Side-chain changes in a minibinder against an HPt domain

The target is an HPt domain-containing protein from Thalassotalea, and the sequence used may be just one domain of it.

Target sequence: MEHLNTQIISEYTKALGKDVFLQTIDLYEQQAATYFTHLAEAVAKADYHAWQQHCHIMKSAAGNVGLNSLHQLLGSVEYSKDDFSQLNNELLKMRELHQLSLVELKKWLA

The site is a helical surface that includes the target's Y12, L16, T24, L27, Y35, I57 and V65. The design facing it is a 90-residue minibinder.

Starting binder: LPYRKKSKRLMKQEKKDLKEFVNAMENDLSKYNEKKQKLIDIQEEIIDFIEEVYKEIQGEDDETRKLIELDLEFTKEMMKILYKASKKLP

Predicted complex (target, then binder):
Amino acid sequence: MEHLNTQIISEYTKALGKDVFLQTIDLYEQQAATYFTHLAEAVAKADYHAWQQHCHIMKSAAGNVGLNSLHQLLGSVEYSKDDFSQLNNELLKMRELHQLSLVELKKWLA
Amino acid sequence: LPYRKKSKRLMKQEKKDLKEFVNAMENDLSKYNEKKQKLIDIQEEIIDFIEEVYKEIQGEDDETRKLIELDLEFTKEMMKILYKASKKLP
Repeated sequence: MEHLNTQIISEYTKALGKDVFLQTIDLYEQQAATYFTHLAEAVAKADYHAWQQHCHIMKSAAGNVGLNSLHQLLGSVEYSKDDFSQLNNELLKMRELHQLSLVELKKWLA
Repeated sequence: LPYRKKSKRLMKQEKKDLKEFVNAMENDLSKYNEKKQKLIDIQEEIIDFIEEVYKEIQGEDDETRKLIELDLEFTKEMMKILYKASKKLP
């Protein structure tokens, strides 16, 4: 699984079961909608401080549920001073990677 | 352990061996339950700590408070899920 920390996820599901892990993923998906809204607002307002803070917050949540590639992408752009047209492109990559990672995770757990 | 049919009589030694096996299993289960309770206690302590932080930050400006709450919200809610699951373990 290219985008997943399969060791952490396997340990989690071994200890508490797939259903419990999927409950935390449902929670993550709900929170991620809020994270993406704040990142989009930071882009619209050209607000680097908000961008940095919400990347940091989302990075922590993604890492906690084993979304390794998304965790790395958020970390790589958290302190970026690129133009907000470029940061908007990074946000689009985050949204795509988020969806791909969740598809991989649900397939791996099936 | 698969149940085996034996004669209606158990040998005295077989009965003693079964007692020793059951006692060892009971000791292992007691150690398991102790570790499970420690995990549950730690989970509850983490949830309580985050709630204390929420109370302490009520005096902050709205932007600061909302950022801290958003940062901790996933951890708190994930820990609640894990806490409930841990209490259901056999």

All structures are computed, and each effect comes from comparing predicted interfaces, not from measurement. Every change is made in the binder, and each variant is judged against its parent sequence, the best design up to that point.

Q: Does D71E leave binding unchanged?

A: No, predicted binding drops sharply. In the binder's third helix, D71 rests against target I57. Glutamate keeps the charge and adds just one carbon, yet the variant cannot be placed reliably, so no contacts explain the loss. The parent sequence stays.

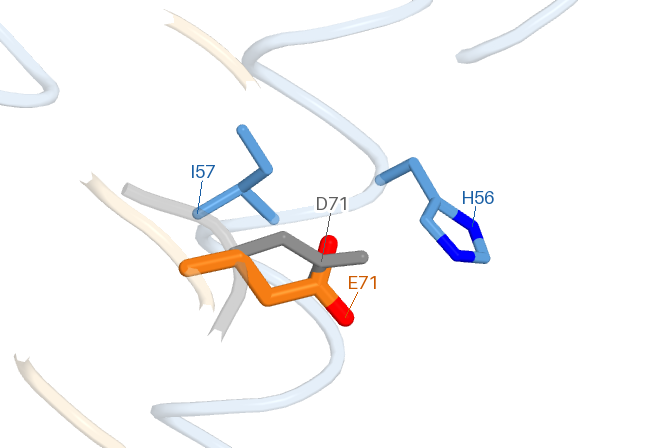
D71E near target H56 and I57, with the old side chain gray, the new one orange and target residues blue. Throughout, dashed lines are the polar contacts of just the one model drawn; some don't hold up in repeat predictions, and the text doesn't count them.

Q: Does binding get worse or better with E77I?

A: Much worse, most likely. Binder E77, also in helix 3, lies against target L27. Isoleucine might seem a natural partner for leucine, but no trustworthy complex emerges. Losing a soluble, helix-friendly residue may be the cost, and the change is dropped.

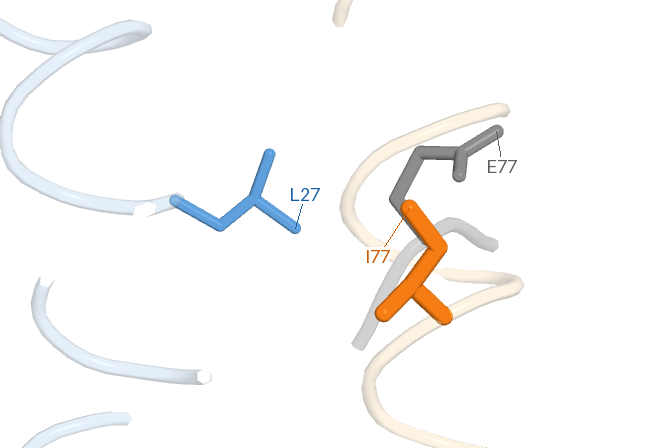
E77I beside target L27.

Q: Does combining E73T with T75L damage binding?

A: It does; predicted binding suffers badly. These helix 3 residues only graze the target, E73 at Q31 and T75 at N64. The variant's placement is uncertain, and neither change can be blamed alone. Neither is kept.

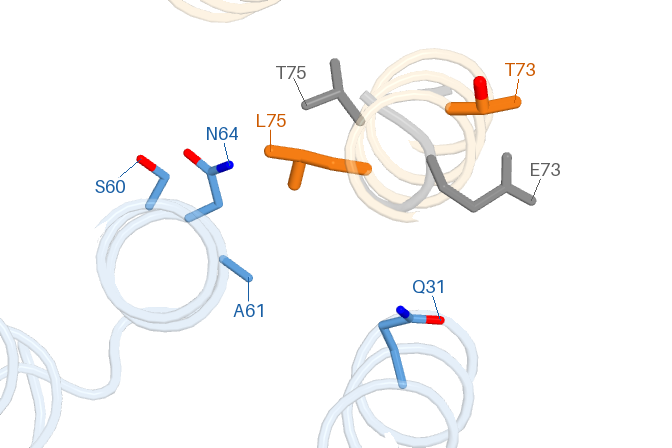
E73T and T75L with target Q31, S60, A61 and N64.

Q: Does the variant with L70F and S86V bind less or more avidly than the parent sequence?

A: Far less avidly, by prediction. Binder L70 sits against target Y35 and I57, while S86 skims target L16. A rigid ring could crowd the first spot, and valine suits helices poorly, but without a dependable structure both ideas are guesses. The pair is discarded.

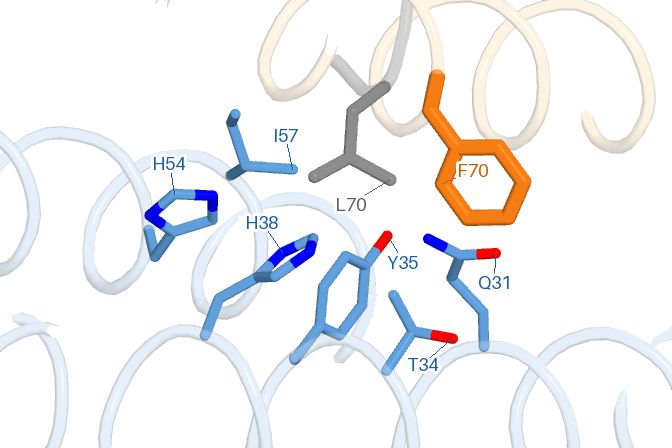
L70F among target Q31, T34, Y35, H38, H54 and I57.

Q: How would you characterise the effect of D71N with T75D?

A: Strongly unfavourable in the model. The pair moves a negative charge one helical turn, from beside target I57 to near target N64. No convincing binding mode remains to show which half matters, and the parent sequence stands.

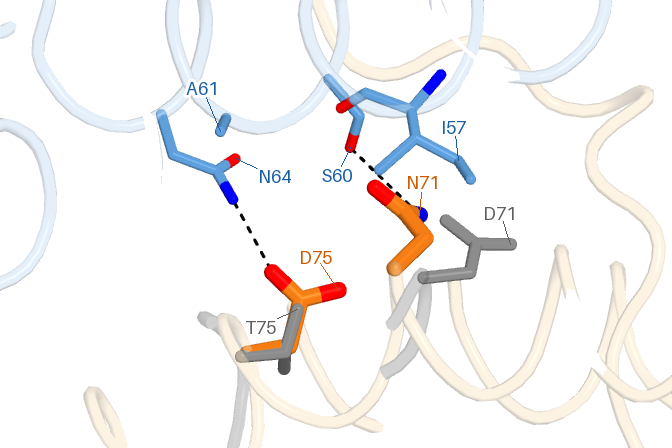
D71N and T75D near target I57, S60, A61 and N64.

Q: Do E73K and M78F together leave binding unchanged?

A: Yes, predicted binding is about the same. Binder K73 lies more fully against target Q31 than glutamate does. F78 keeps methionine's contact with target T24 and reaches Y12, but binder I81 loses T24. The gains and loss may cancel, and the pair is not adopted.

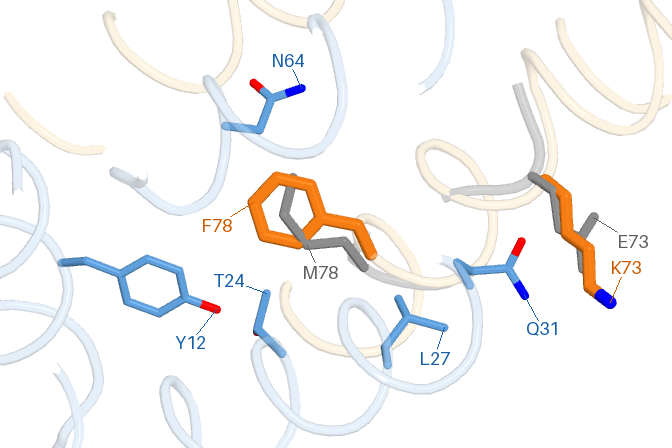
E73K and M78F with target Y12, T24, L27, Q31 and N64.

Q: Is binding worse or better with E63Q and I81A?

A: Far worse, most likely. Binder E63 only brushes target H49, whereas I81 nestles among target Q23, T24 and L27. Shrinking it to alanine plausibly leaves a gap, though the changes are not separated and the resulting complex is unreliable. Both are set aside.

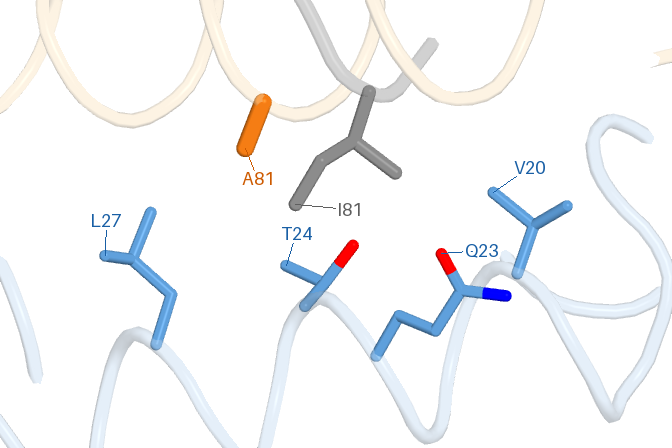
I81A facing target V20, Q23, T24 and L27.

Q: Does D71E damage binding when paired with E73M?

A: It doesn't; predicted binding is roughly stable. Binder E71 keeps target I57 and hydrogen-bonds to H56, while M73 turns a glancing contact with target Q31 into a fuller one. Since D71E alone fares so poorly, E73M appears to offset it. With no net gain, the parent sequence remains.

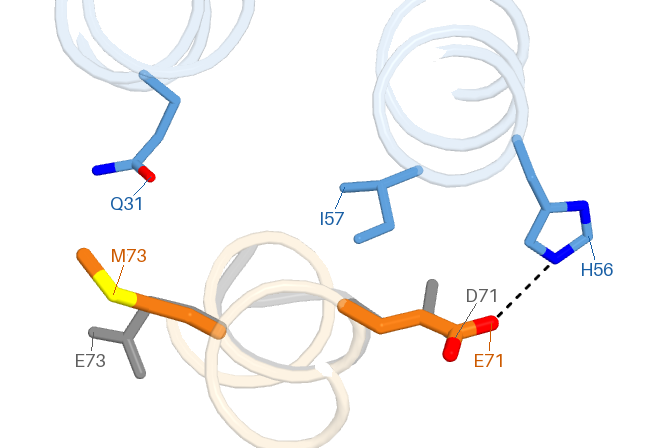
D71E and E73M with target Q31, H56 and I57.

Q: Does the variant with L82Y and A85F bind less or more avidly?

A: Less avidly, the model suggests. Binder position 82 trades target Y12 for V20 while keeping L16, and position 85 adds target L16 to V20. Binder I81 also loses target T24. Two rings on the same patch may crowd this end of helix 3, and neither is retained.

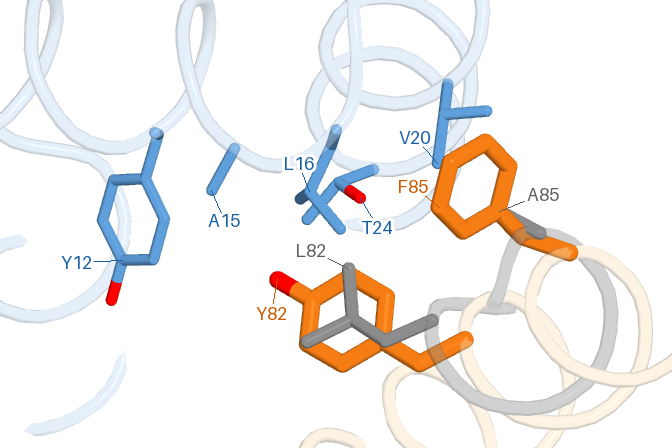
L82Y and A85F near target Y12, A15, L16, V20 and T24.

Q: What is the effect of L67T with Y83H?

A: Favourable: predicted binding improves. Binder L67 lies against target Q53 and H54, whereas the shorter threonine only skims Q53 and I57. Binder L70 picks up target T34, and position 83 has no lasting target contact with either side chain. These contacts hardly explain the gain, but the variant becomes the parent sequence.

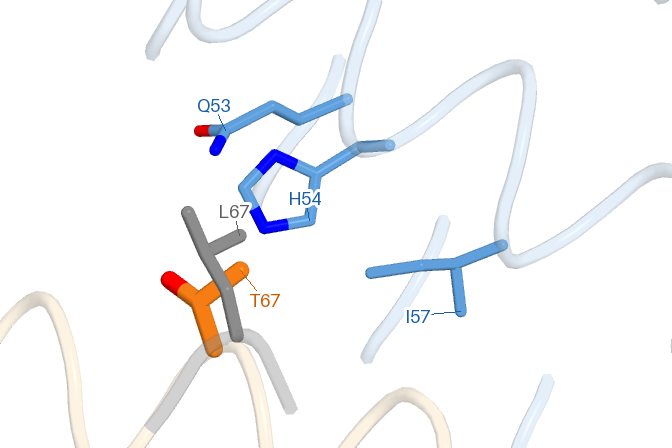
L67T beside target Q53, H54 and I57.

Q: Does T67L leave binding unchanged?

A: No, predicted binding rises greatly. The restored leucine settles against target Q53, H54 and I57, probably filling space that threonine cannot. In the binder's first helix, R4 gains a hydrogen bond to target Q53 and contact with H56, and E14 hydrogen-bonds to target Y12.

This new parent sequence differs from the start only by Y83H. That isolates histidine 83 as beneficial, perhaps through an indirect effect on how the binder's helices sit together.

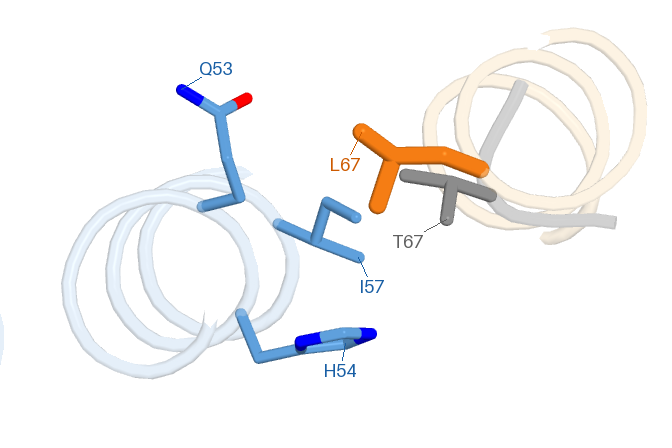
T67L beside target Q53, H54 and I57.

Q: Does binding get worse or better with E14F and E60A?

A: Better, most likely. Binder F14 gives up glutamate's hydrogen bond to target Y12 but stays against it, a plausible pairing of aromatic rings. Position 60, in a loop, holds no target contact before or after. Binder E26 gains target K14 and binder L70 gains target H38, while binder L67 loses target H54 and binder T75 loses a hydrogen bond to target N64. The credit cannot be divided, and both changes carry forward.

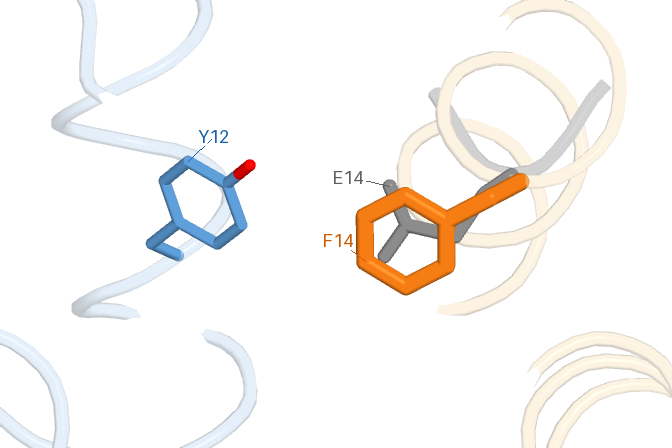
E14F next to target Y12.

Q: Do V22A and D71Y together damage binding?

A: They don't; predicted binding holds about level. In helix 1, A22 keeps target E11 but loses valine's reach to K14 and A15, while binder Y71 still meets target I57. Other contacts shuffle: binder M25 gains target A15, for example, and binder R4 loses its hydrogen bond to target Q53. The parent sequence is kept.

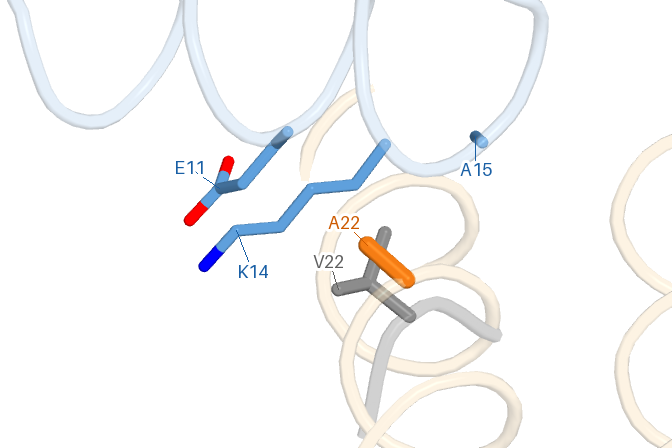
V22A facing target E11, K14 and A15.

Q: Does the L18W variant bind less or more avidly?

A: Less avidly, as modelled. In helix 1, tryptophan keeps leucine's contacts with target E11 and Y12, adds A15 and L16, and hydrogen-bonds to the E11 backbone. However, binder M11 loses target N64 and binder V22 loses target A15. The bulky ring may displace its own helix despite touching more of the target, so leucine stays.

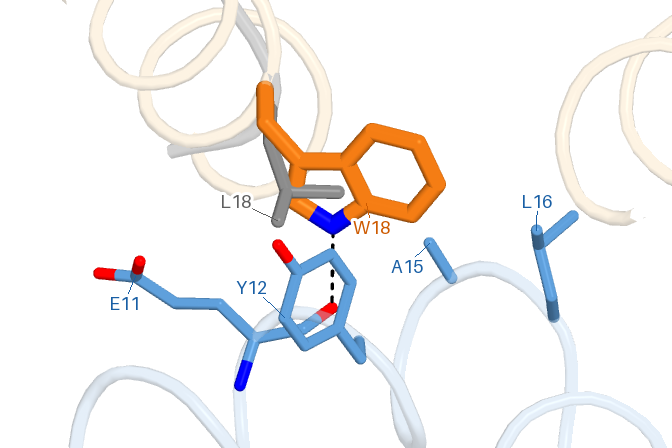
L18W among target E11, Y12, A15 and L16.

Q: How would you describe the effect of L82M?

A: Neutral: predicted binding is essentially unaltered. Methionine, similarly sized and nonpolar, meets the same target residues as leucine: Y12, L16 and T24. Binder K19 gains a salt bridge to target E11, while binder I81 and L89 lose target T24 and L16 respectively. The change is not taken up.

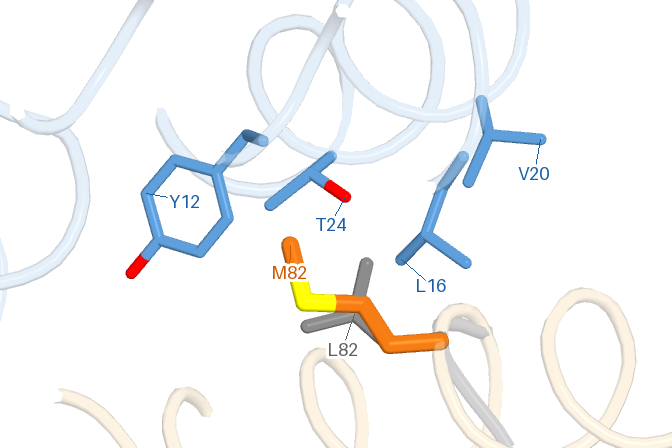
L82M with target Y12, L16, V20 and T24.

Q: Does L70M leave binding unchanged?

A: Yes, more or less, in the prediction. Methionine keeps target T34, H38 and I57 and exchanges Y35 for H54, while binder F74 loses target Q31. A flexible chain seems to fit here about as well as leucine, which remains.

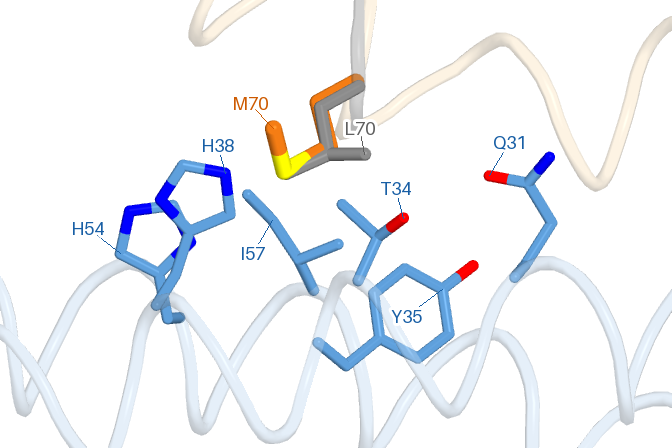
L70M among target Q31, T34, Y35, H38, H54 and I57.

Q: Does binding get worse or better with L70K?

A: Most likely neither. Lysine loses target T34 and Y35 but keeps H38 and I57 and hydrogen-bonds to Q31, as binder E73 now does too. Binder L67 loses target I57. Lysine's carbon chain may partly stand in for leucine while its charged tip finds a polar partner. The parent sequence is retained.

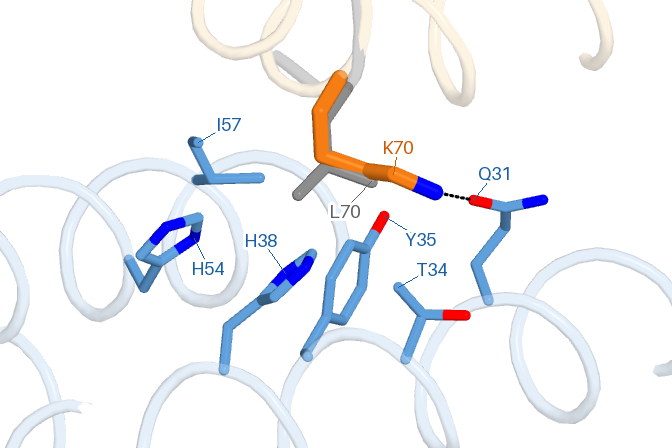
L70K among target Q31, T34, Y35, H38, H54 and I57.

Q: Does combining S7L with S86A damage binding?

A: It doesn't; computed binding is about steady. Binder position 7, in helix 1, has no persistent target contact either way, and A86 grazes target L16 just as serine does. Both positions seem peripheral, although a few contacts shift elsewhere. Neither change is kept.

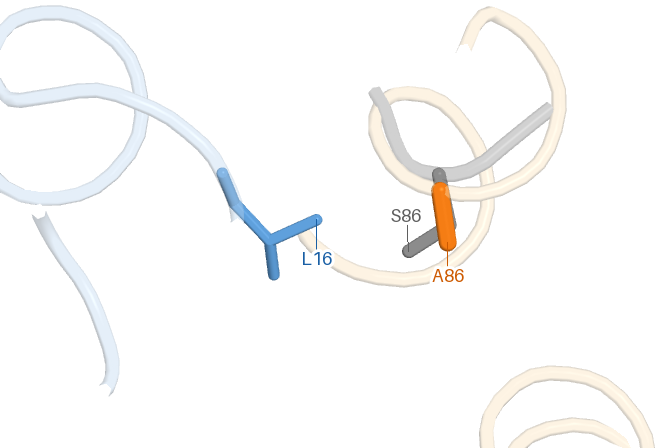
S86A near target L16.

The best design overall carries E14F, E60A and Y83H, and is predicted to bind far better than the start, with a confidently modelled interface.

Final binder: LPYRKKSKRLMKQFKKDLKEFVNAMENDLSKYNEKKQKLIDIQEEIIDFIEEVYKEIQGADDETRKLIELDLEFTKEMMKILHKASKKLP

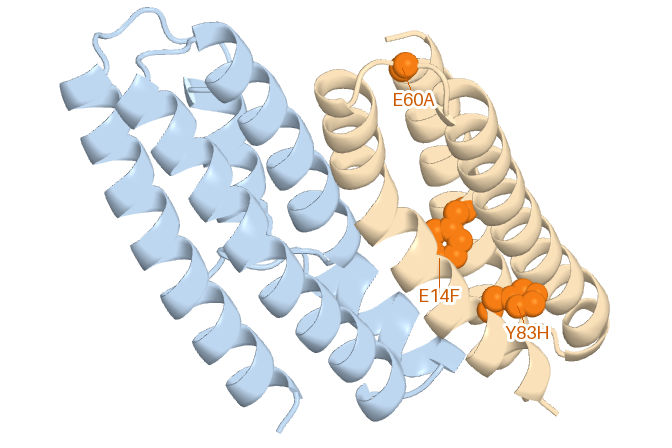
The final complex, with the target pale blue, the binder pale orange and side chains that differ from the start as orange spheres.

The predictions favour a largely nonpolar face on binder helix 3. Leucine at 67 beats threonine against target Q53 and I57. Position 70 accepts leucine, methionine or lysine, all non-aromatic chains able to reach target H38 and I57. Binder F74, never varied, sits among target L27, Y28, Q31, A61 and V65, while M78, I81 and L82 cover the patch around target T24. Methionine serves equally at 82.

Binder helix 1 supplies the other side, with F14 and L18 against target Y12. Polar partners complete the modelled interface: binder R4 hydrogen-bonds to target Q53, binder K15 to target N64, and binder E26 forms a salt bridge with target K14. Histidine is favoured over tyrosine at binder position 83, although it makes no steady contact with the target.

The predictions argue against tryptophan at binder position 18 and paired aromatic rings at 82 and 85. In the starting sequence they also disfavour E77I, D71E alone, and the pairs containing I81A, L70F or a replacement for T75. Overall, they favour side chains that fit the available space over those that simply touch more of the target.